The target is a response regulator transcription factor from Caldilineaceae, or possibly one domain of it: MASQTILVIEDEASTSKLLSHILRREGYQVHTARTGPEGLRLAHEVQPDLIILDIVLPGMDGYEVCRYLRADPDTEKVPILMLTAMGRPADQRVGFEMGADDYITKPFVLADLLNRIRSIFFFSNSSIF

The starting design is a 77-residue minibinder: SEEDLELAVQAMEAARAGDFEKFKELLKKLISLRKDKAEEYDKEKIIKEAEKYEGNPVGLNQFVQIVYKYLFGDEDN

The site has two parts. One is a helical target face carrying S14, K17, L18, H21, I22 and R25, met mostly by binder helix 1. The other is the hydrophobic target stretch from P107 to L110, whose backbone hydrogen-bonds with binder helix 4. All structures and binding outcomes here are predicted, and none is measured. Each step edits the running best binder, initially the starting design.

## Step 1: A8L, Q10E, E13V, D74Y

Assessed with A8L, Q10E, E13V and D74Y, the binder is predicted to underperform the running best. Binder E13 originally forms a salt bridge with target R25, which valine cannot do, while the other three positions make little or no contact. The variant has no reliable placement, so the lost bridge is only a suspect.

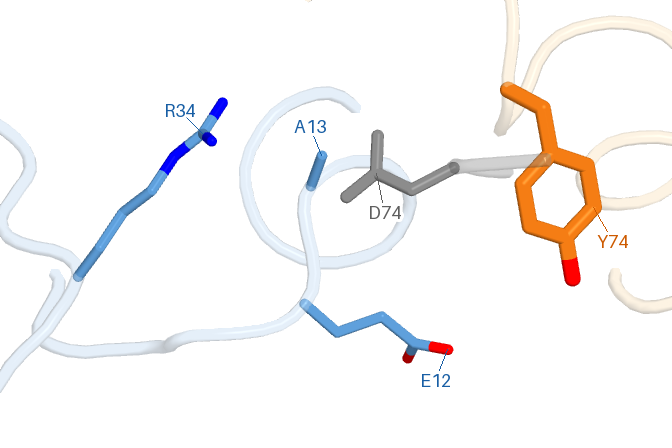
D74Y near target E12, A13 and R34, with the old side chain gray, the new one orange and target residues blue. Dashes in these pictures mark polar contacts in a single prediction; the text goes by what most predictions agree on, which may be fewer bonds.

## Step 2: N61R

N61R makes predicted binding weaker. The asparagine lies against target V109 and hydrogen-bonds to the backbone of target L110. Arginine may be too long to sit so close to the target's main chain, though no dependable complex emerges to confirm that.

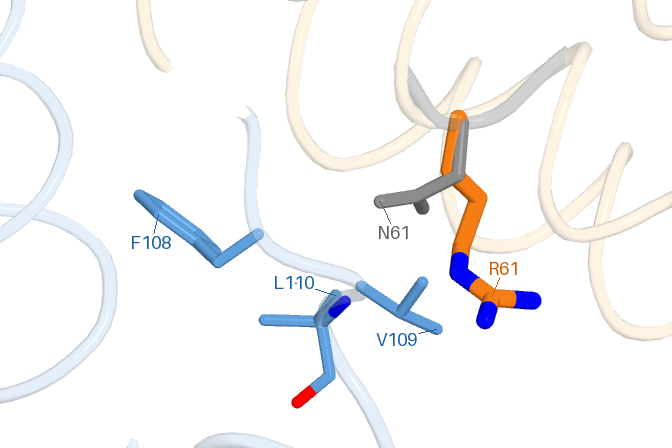
N61R laid onto the earlier design's pose, beside target F108, V109 and L110.

## Step 3: V9F, V58L, Y68E, K69Y

With V9F, V58L, Y68E and K69Y, the modelled interaction suffers. All four original residues touch the target: V9 at target I22 and R25, V58 at target V109, Y68 at target S14, and K69 at target E12. Both binding helices change at once and the new arrangement is uncertain, so no single edit can be blamed.

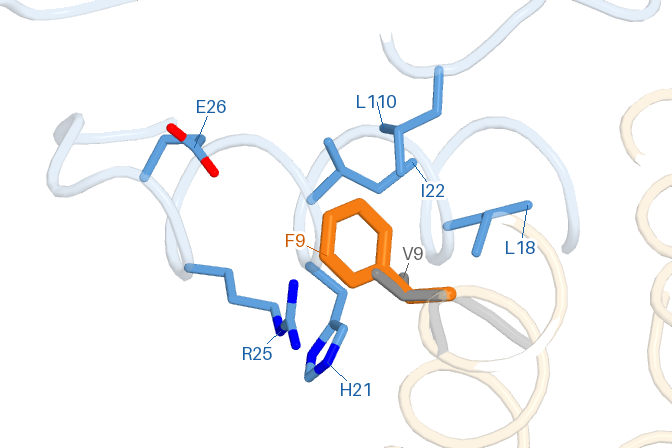
V9F laid onto the earlier design's pose, among target L18, H21, I22 and R25.

## Step 4: E6D, E40K, V58K, N61S

With E6D, E40K, V58K and N61S, the binder likely ranks above the running best, and all four edits carry forward. Binder D6 keeps the hydrogen bond to target H21 and the salt bridge to target R25, while K40 stays off the interface. Binder K58 still rests on target V109 and adds a salt bridge to target D112, as lysine's hydrocarbon stem and charged tip allow. Binder S61 retains the backbone bond to target L110 but leaves target V109, which binder Q62 now touches. The new bridge may help, but its effect is not isolated.

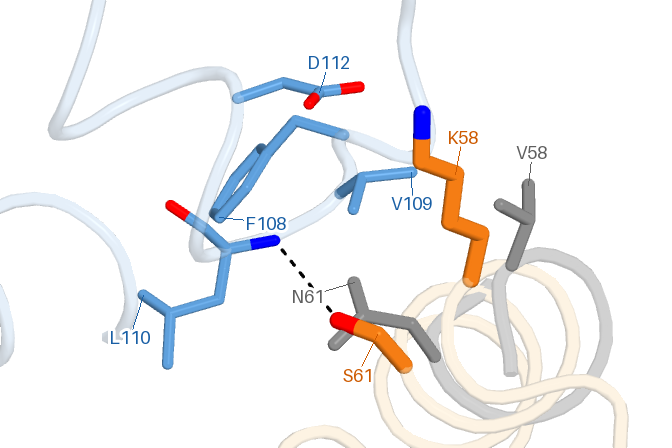
N61S and V58K beside target F108, V109, L110 and D112.

## Step 5: A8L

The sequence containing A8L is predicted to bind far more loosely. Binder A8 only grazes target L18, yet this edit alone leaves the binder without a clear docking position. The likely reading is a closely fitted space that suits alanine specifically.

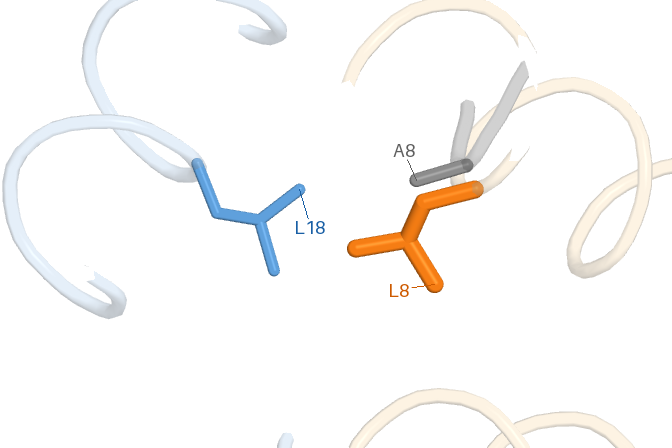
A8L next to target L18.

## Step 6: R16F, Q62M, Q65P, D74L

Carrying R16F, Q62M, Q65P and D74L, the binder falls far short of the running best in prediction. Binder Q62 and Q65 hydrogen-bond to the backbone of target P107 and F108 respectively, whereas R16 and D74 are marginal. Neither methionine nor proline offers glutamine's amide, and proline can disrupt a helix. Either problem could explain why no convincing complex forms.

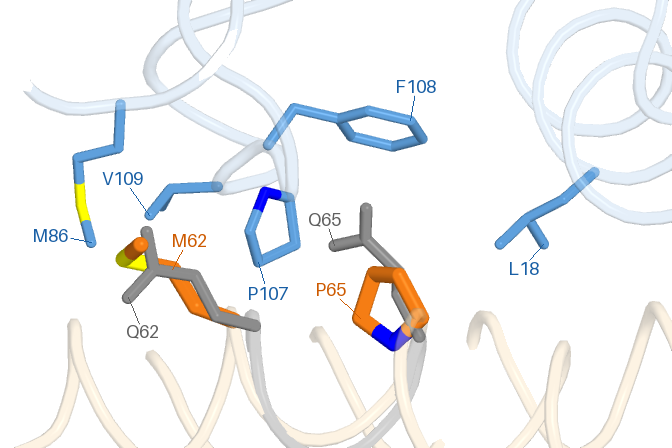
Q62M and Q65P near target M86, P107, F108 and V109.

## Step 7: S61G, Q62V

S61G and Q62V together weaken computed binding. They remove the side chains that hydrogen-bond to the backbone of target L110 and P107, and both replacements are less favorable in a helix. The new contacts are unresolved, and this pair alone cannot say which edit matters.

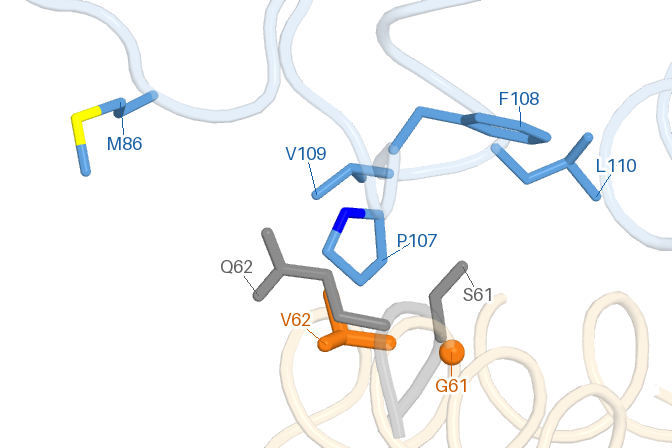
Q62V and S61G beside target P107, F108, V109 and L110.

## Step 8: A8I, V9T, M12S, N77H

For the A8I, V9T, M12S and N77H variant, the predicted interaction suffers badly, with no trustworthy pose. Binder M12 normally covers target L18 and L110, and binder V9 leans on target R25. Polar replacements plausibly give up that packing, although disturbing the sensitive A8 could be enough by itself.

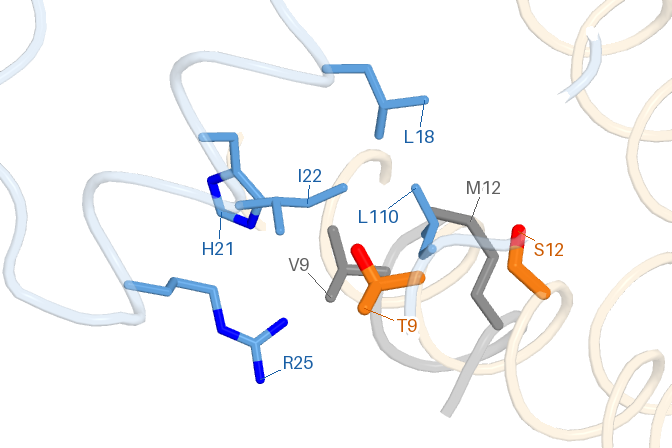
V9T and M12S among target L18, I22, R25 and L110.

## Step 9: Q62M, K69R

With Q62M and K69R, the binder likely ranks far below the running best. Methionine is close to glutamine in size but cannot reproduce its bond to the backbone of target P107. Arginine keeps the charge of binder K69, which contacts target E12. That makes Q62M the likelier cause, but the edits are not separated and the bound geometry is unclear.

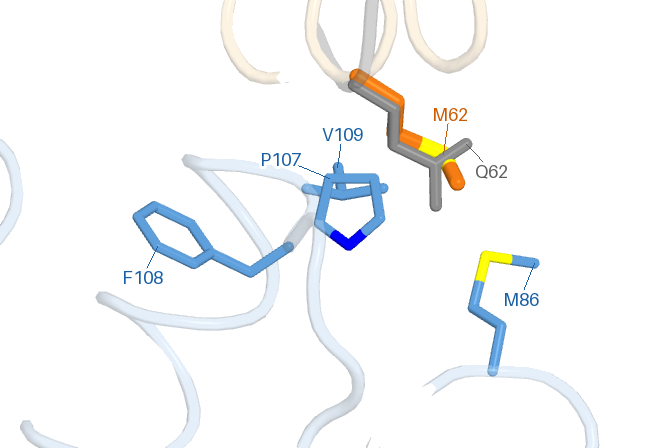
Q62M near target M86, P107, F108 and V109.

## Step 10: G59K, S61G

The sequence containing G59K and S61G is expected to bind more tightly, and it becomes the running best. The contacts do not explain this. Neither new residue steadily touches the target, the bond from binder S61 to target L110 disappears, and binder M12 loses target L18. Since S61G is acceptable here, Q62V looks like the more probable problem in step 7.

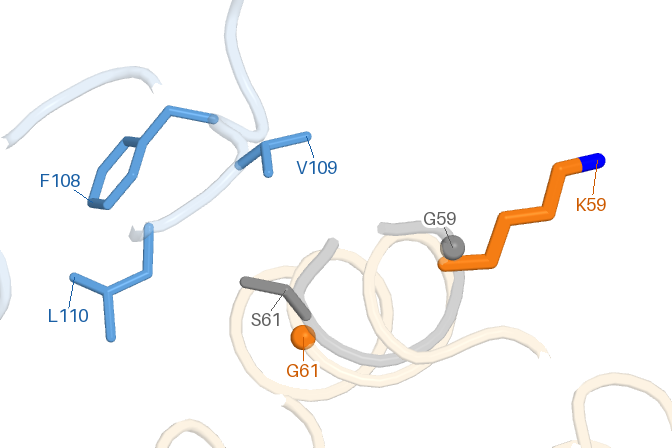
S61G and G59K with target F108, V109 and L110.

## Step 11: K58Y, Q65M, Y68E, K69Q

Assessed with K58Y, Q65M, Y68E and K69Q, the binder is predicted to underperform the running best by a wide margin, and it cannot be placed reliably. Methionine cannot make binder Q65's bond to the backbone of target F108. Y68E also removes a ring lying against target S14 and L18, while the replaced lysines touch target V109 and E12. Any of these changes could contribute.

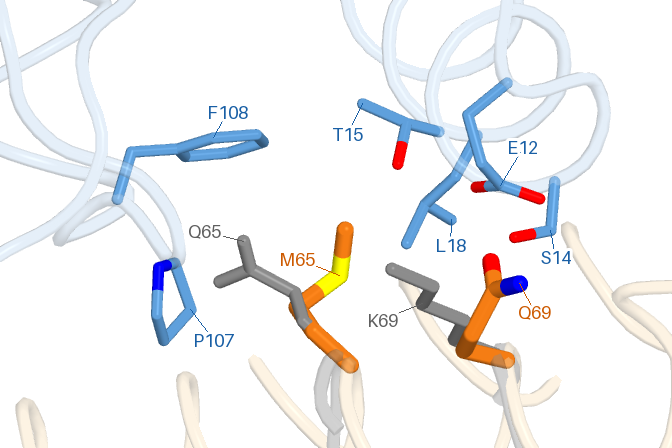
Q65M and K69Q laid onto the earlier design's pose, near target E12, S14, P107 and F108.

## Step 12: R16F, I66A, Y68A, K69S

R16F, I66A, Y68A and K69S make modelled binding much weaker. Binder I66, Y68 and K69 together cover target P107, S14, L18 and E12, so shortening them probably strips packing from helix 4. R16F also alters the contact with target A111. No settled complex shows what remains.

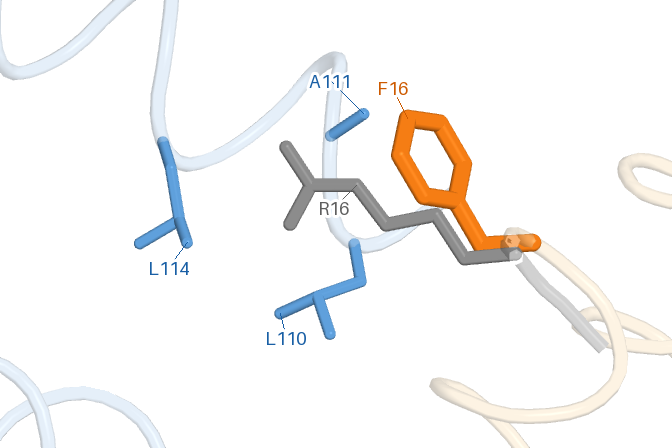
R16F beside target L110, A111 and L114.

## Step 13: A8G, G73N

With A8G and G73N, the computed interaction suffers greatly and the docking becomes uncertain. Binder A8 just brushes target L18, and binder G73 skims target E12 and S14, so direct contacts explain little. Glycine may loosen helix 1 and leave alanine's space empty, or the loop may need its glycine to turn.

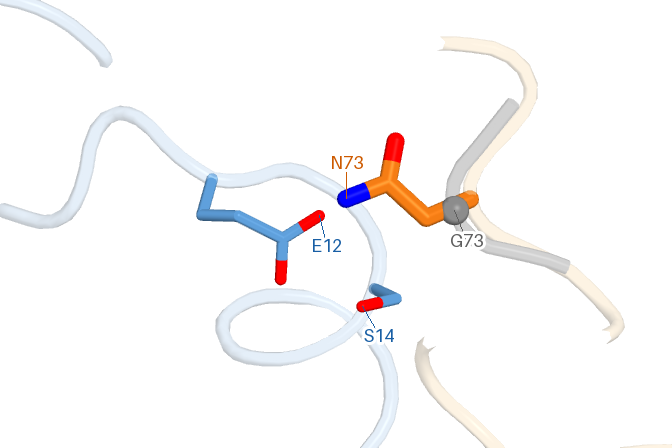
G73N laid onto the earlier design's pose, near target E12 and S14.

## Step 14: E13I, Q62F, I66V, K69F

With E13I, Q62F, I66V and K69F, the binder likely ranks well below the running best. The hydrophobic replacements can supply neither the salt bridge to target R25 nor the hydrogen bond to target P107, and the side chains against target P107 and E12 change shape. Lost polar anchoring is a reasonable guess, given no dependable structure.

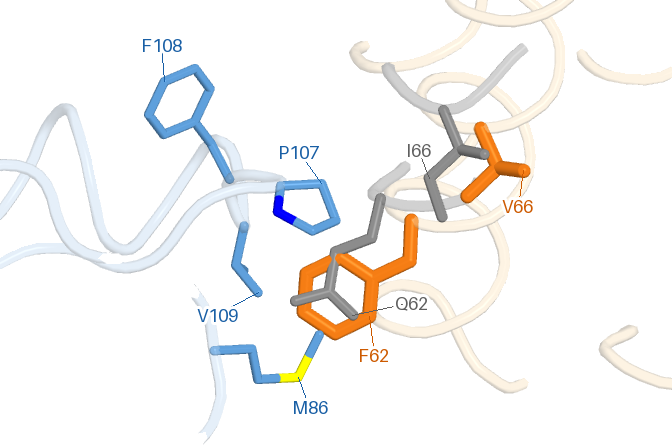
Q62F and I66V near target M86, P107, F108 and V109.

## Step 15: F63L

The sequence containing F63L is predicted to bind much more loosely. Neither side chain makes lasting contact with the target, so the interface offers no direct explanation. The ring may support the binder's own fold, holding neighboring Q62 and Q65 in position.

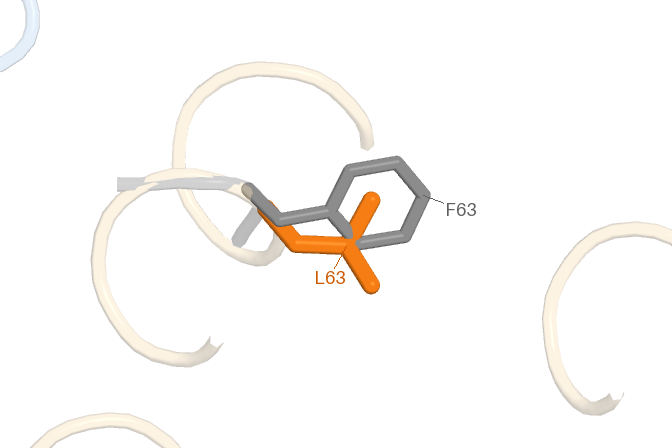
F63L, with no target residue close enough to draw.

## Step 16: E2D, E13R, R16Y, K69S

Given E2D, E13R, R16Y and K69S, the binder is expected to do far worse than the running best. E13R turns the salt-bridge partner of target R25 into a like charge, which could repel it. The other edits change residues near target H21, A111 and E12, and with no clear pose their share is unknown.

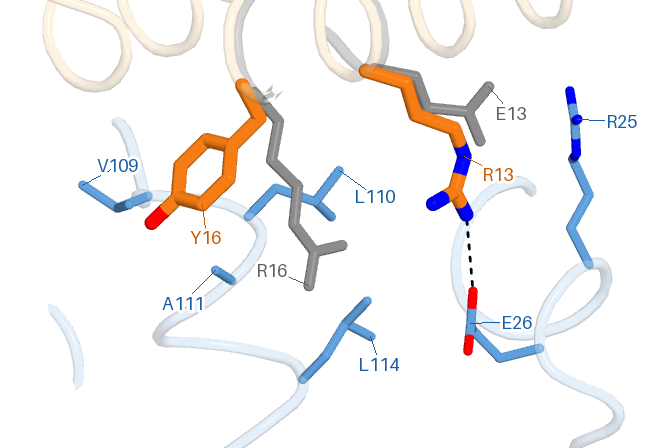
R16Y and E13R near target R25, E26, L110 and A111.

## Step 17: R16E

R16E makes predicted binding much stronger, and it carries forward. The arginine touches target A111 but sits near the like charge of target R118. Glutamate instead lies against target V109 and L110 and hydrogen-bonds to the backbone of target L110 and A111, although binder M12 loses target I22. Target L110 and A111 begin a helix, where exposed backbone NH groups welcome a carboxylate. Capping that helix and relieving the repulsion probably explain the gain.

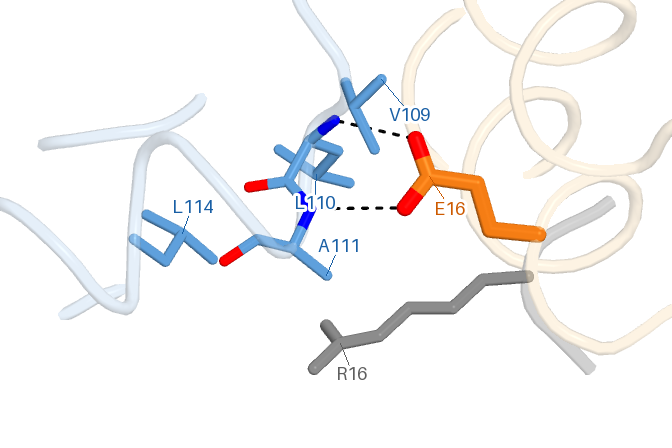
R16E beside target V109, L110, A111 and L114.

## Step 18: I31K, D36E

For the I31K and D36E variant, the modelled interaction suffers heavily. Neither position holds a target contact before or after, yet binder E2 loses target H21 and binder I66 loses target P107. The effect looks indirect, perhaps because lysine disturbs the packing of binder helix 2.

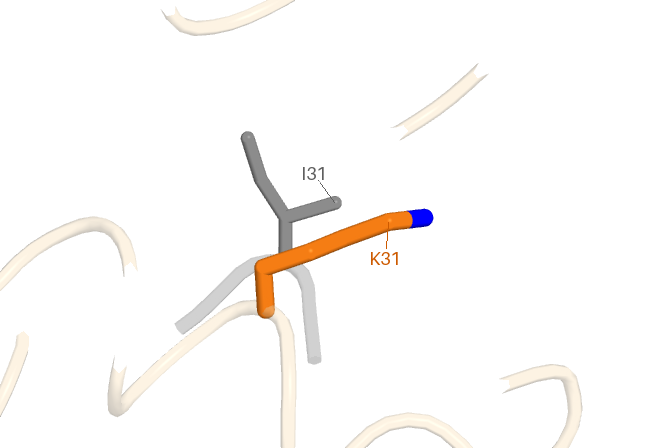
I31K, with no target residue near enough to show.

## Step 19: D76V

With D76V, the binder likely ranks alongside the running best, and the edit is not kept. Binder D76 touches target A13 from a loop, while valine makes no consistent contact. That peripheral contact appears to matter little.

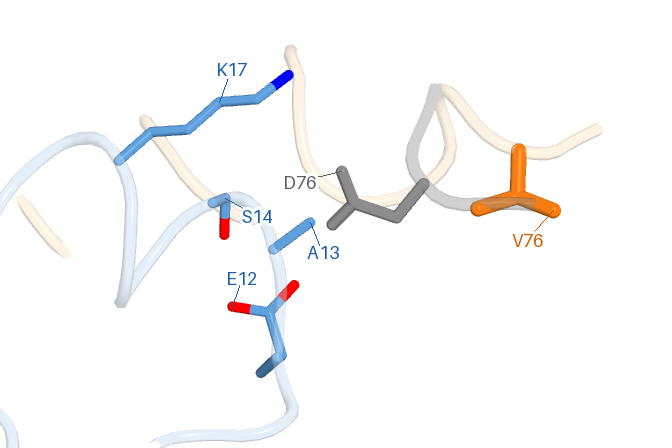
D76V near target E12, A13, S14 and K17.

## What the predictions favor

The overall best comes from step 17 and is predicted to bind far better than the start. It carries E6D, R16E, E40K, V58K, G59K and N61G: SEEDLDLAVQAMEAAEAGDFEKFKELLKKLISLRKDKAEKYDKEKIIKEAEKYEGNPKKLGQFVQIVYKYLFGDEDN

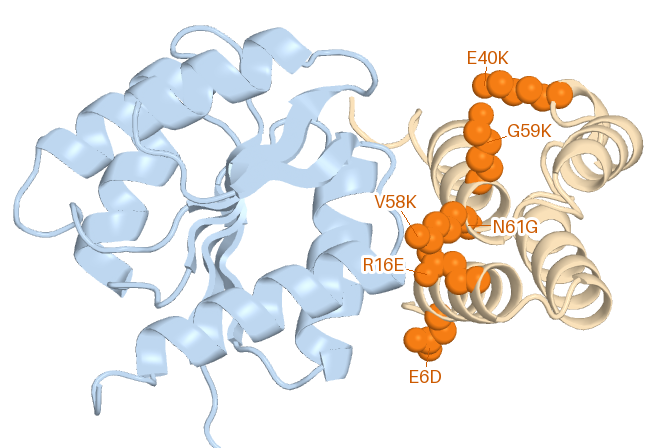
The final complex, with the target pale blue, the binder pale orange and side chains that differ from the start as orange spheres.

The clearest preference is for glutamate at binder position 16, where it can meet the backbone of target L110 and A111. The predictions also favor glutamines at 62 and 65, bonding to the backbone of target P107 and F108, and an acid at 13 facing target R25. Those three are only ever replaced alongside other edits, so the evidence for each is less direct.

Around these anchors, the favored binder keeps hydrophobic L5, V9 and M12 over target L18, I22, F108 and L110, with binder D6 bonding to target H21. On helix 4, K58, I66, Y68 and K69 supply long or bulky side chains against target V109, P107, S14 and E12 respectively. Binder position 8 does best as alanine, and 61 accepts small residues.

The predictions argue against arginine at binder positions 16 and 61, and against trading polar anchors for hydrophobic groups. They also favor leaving binder F63 intact, and probably I31, even though neither steadily touches the target.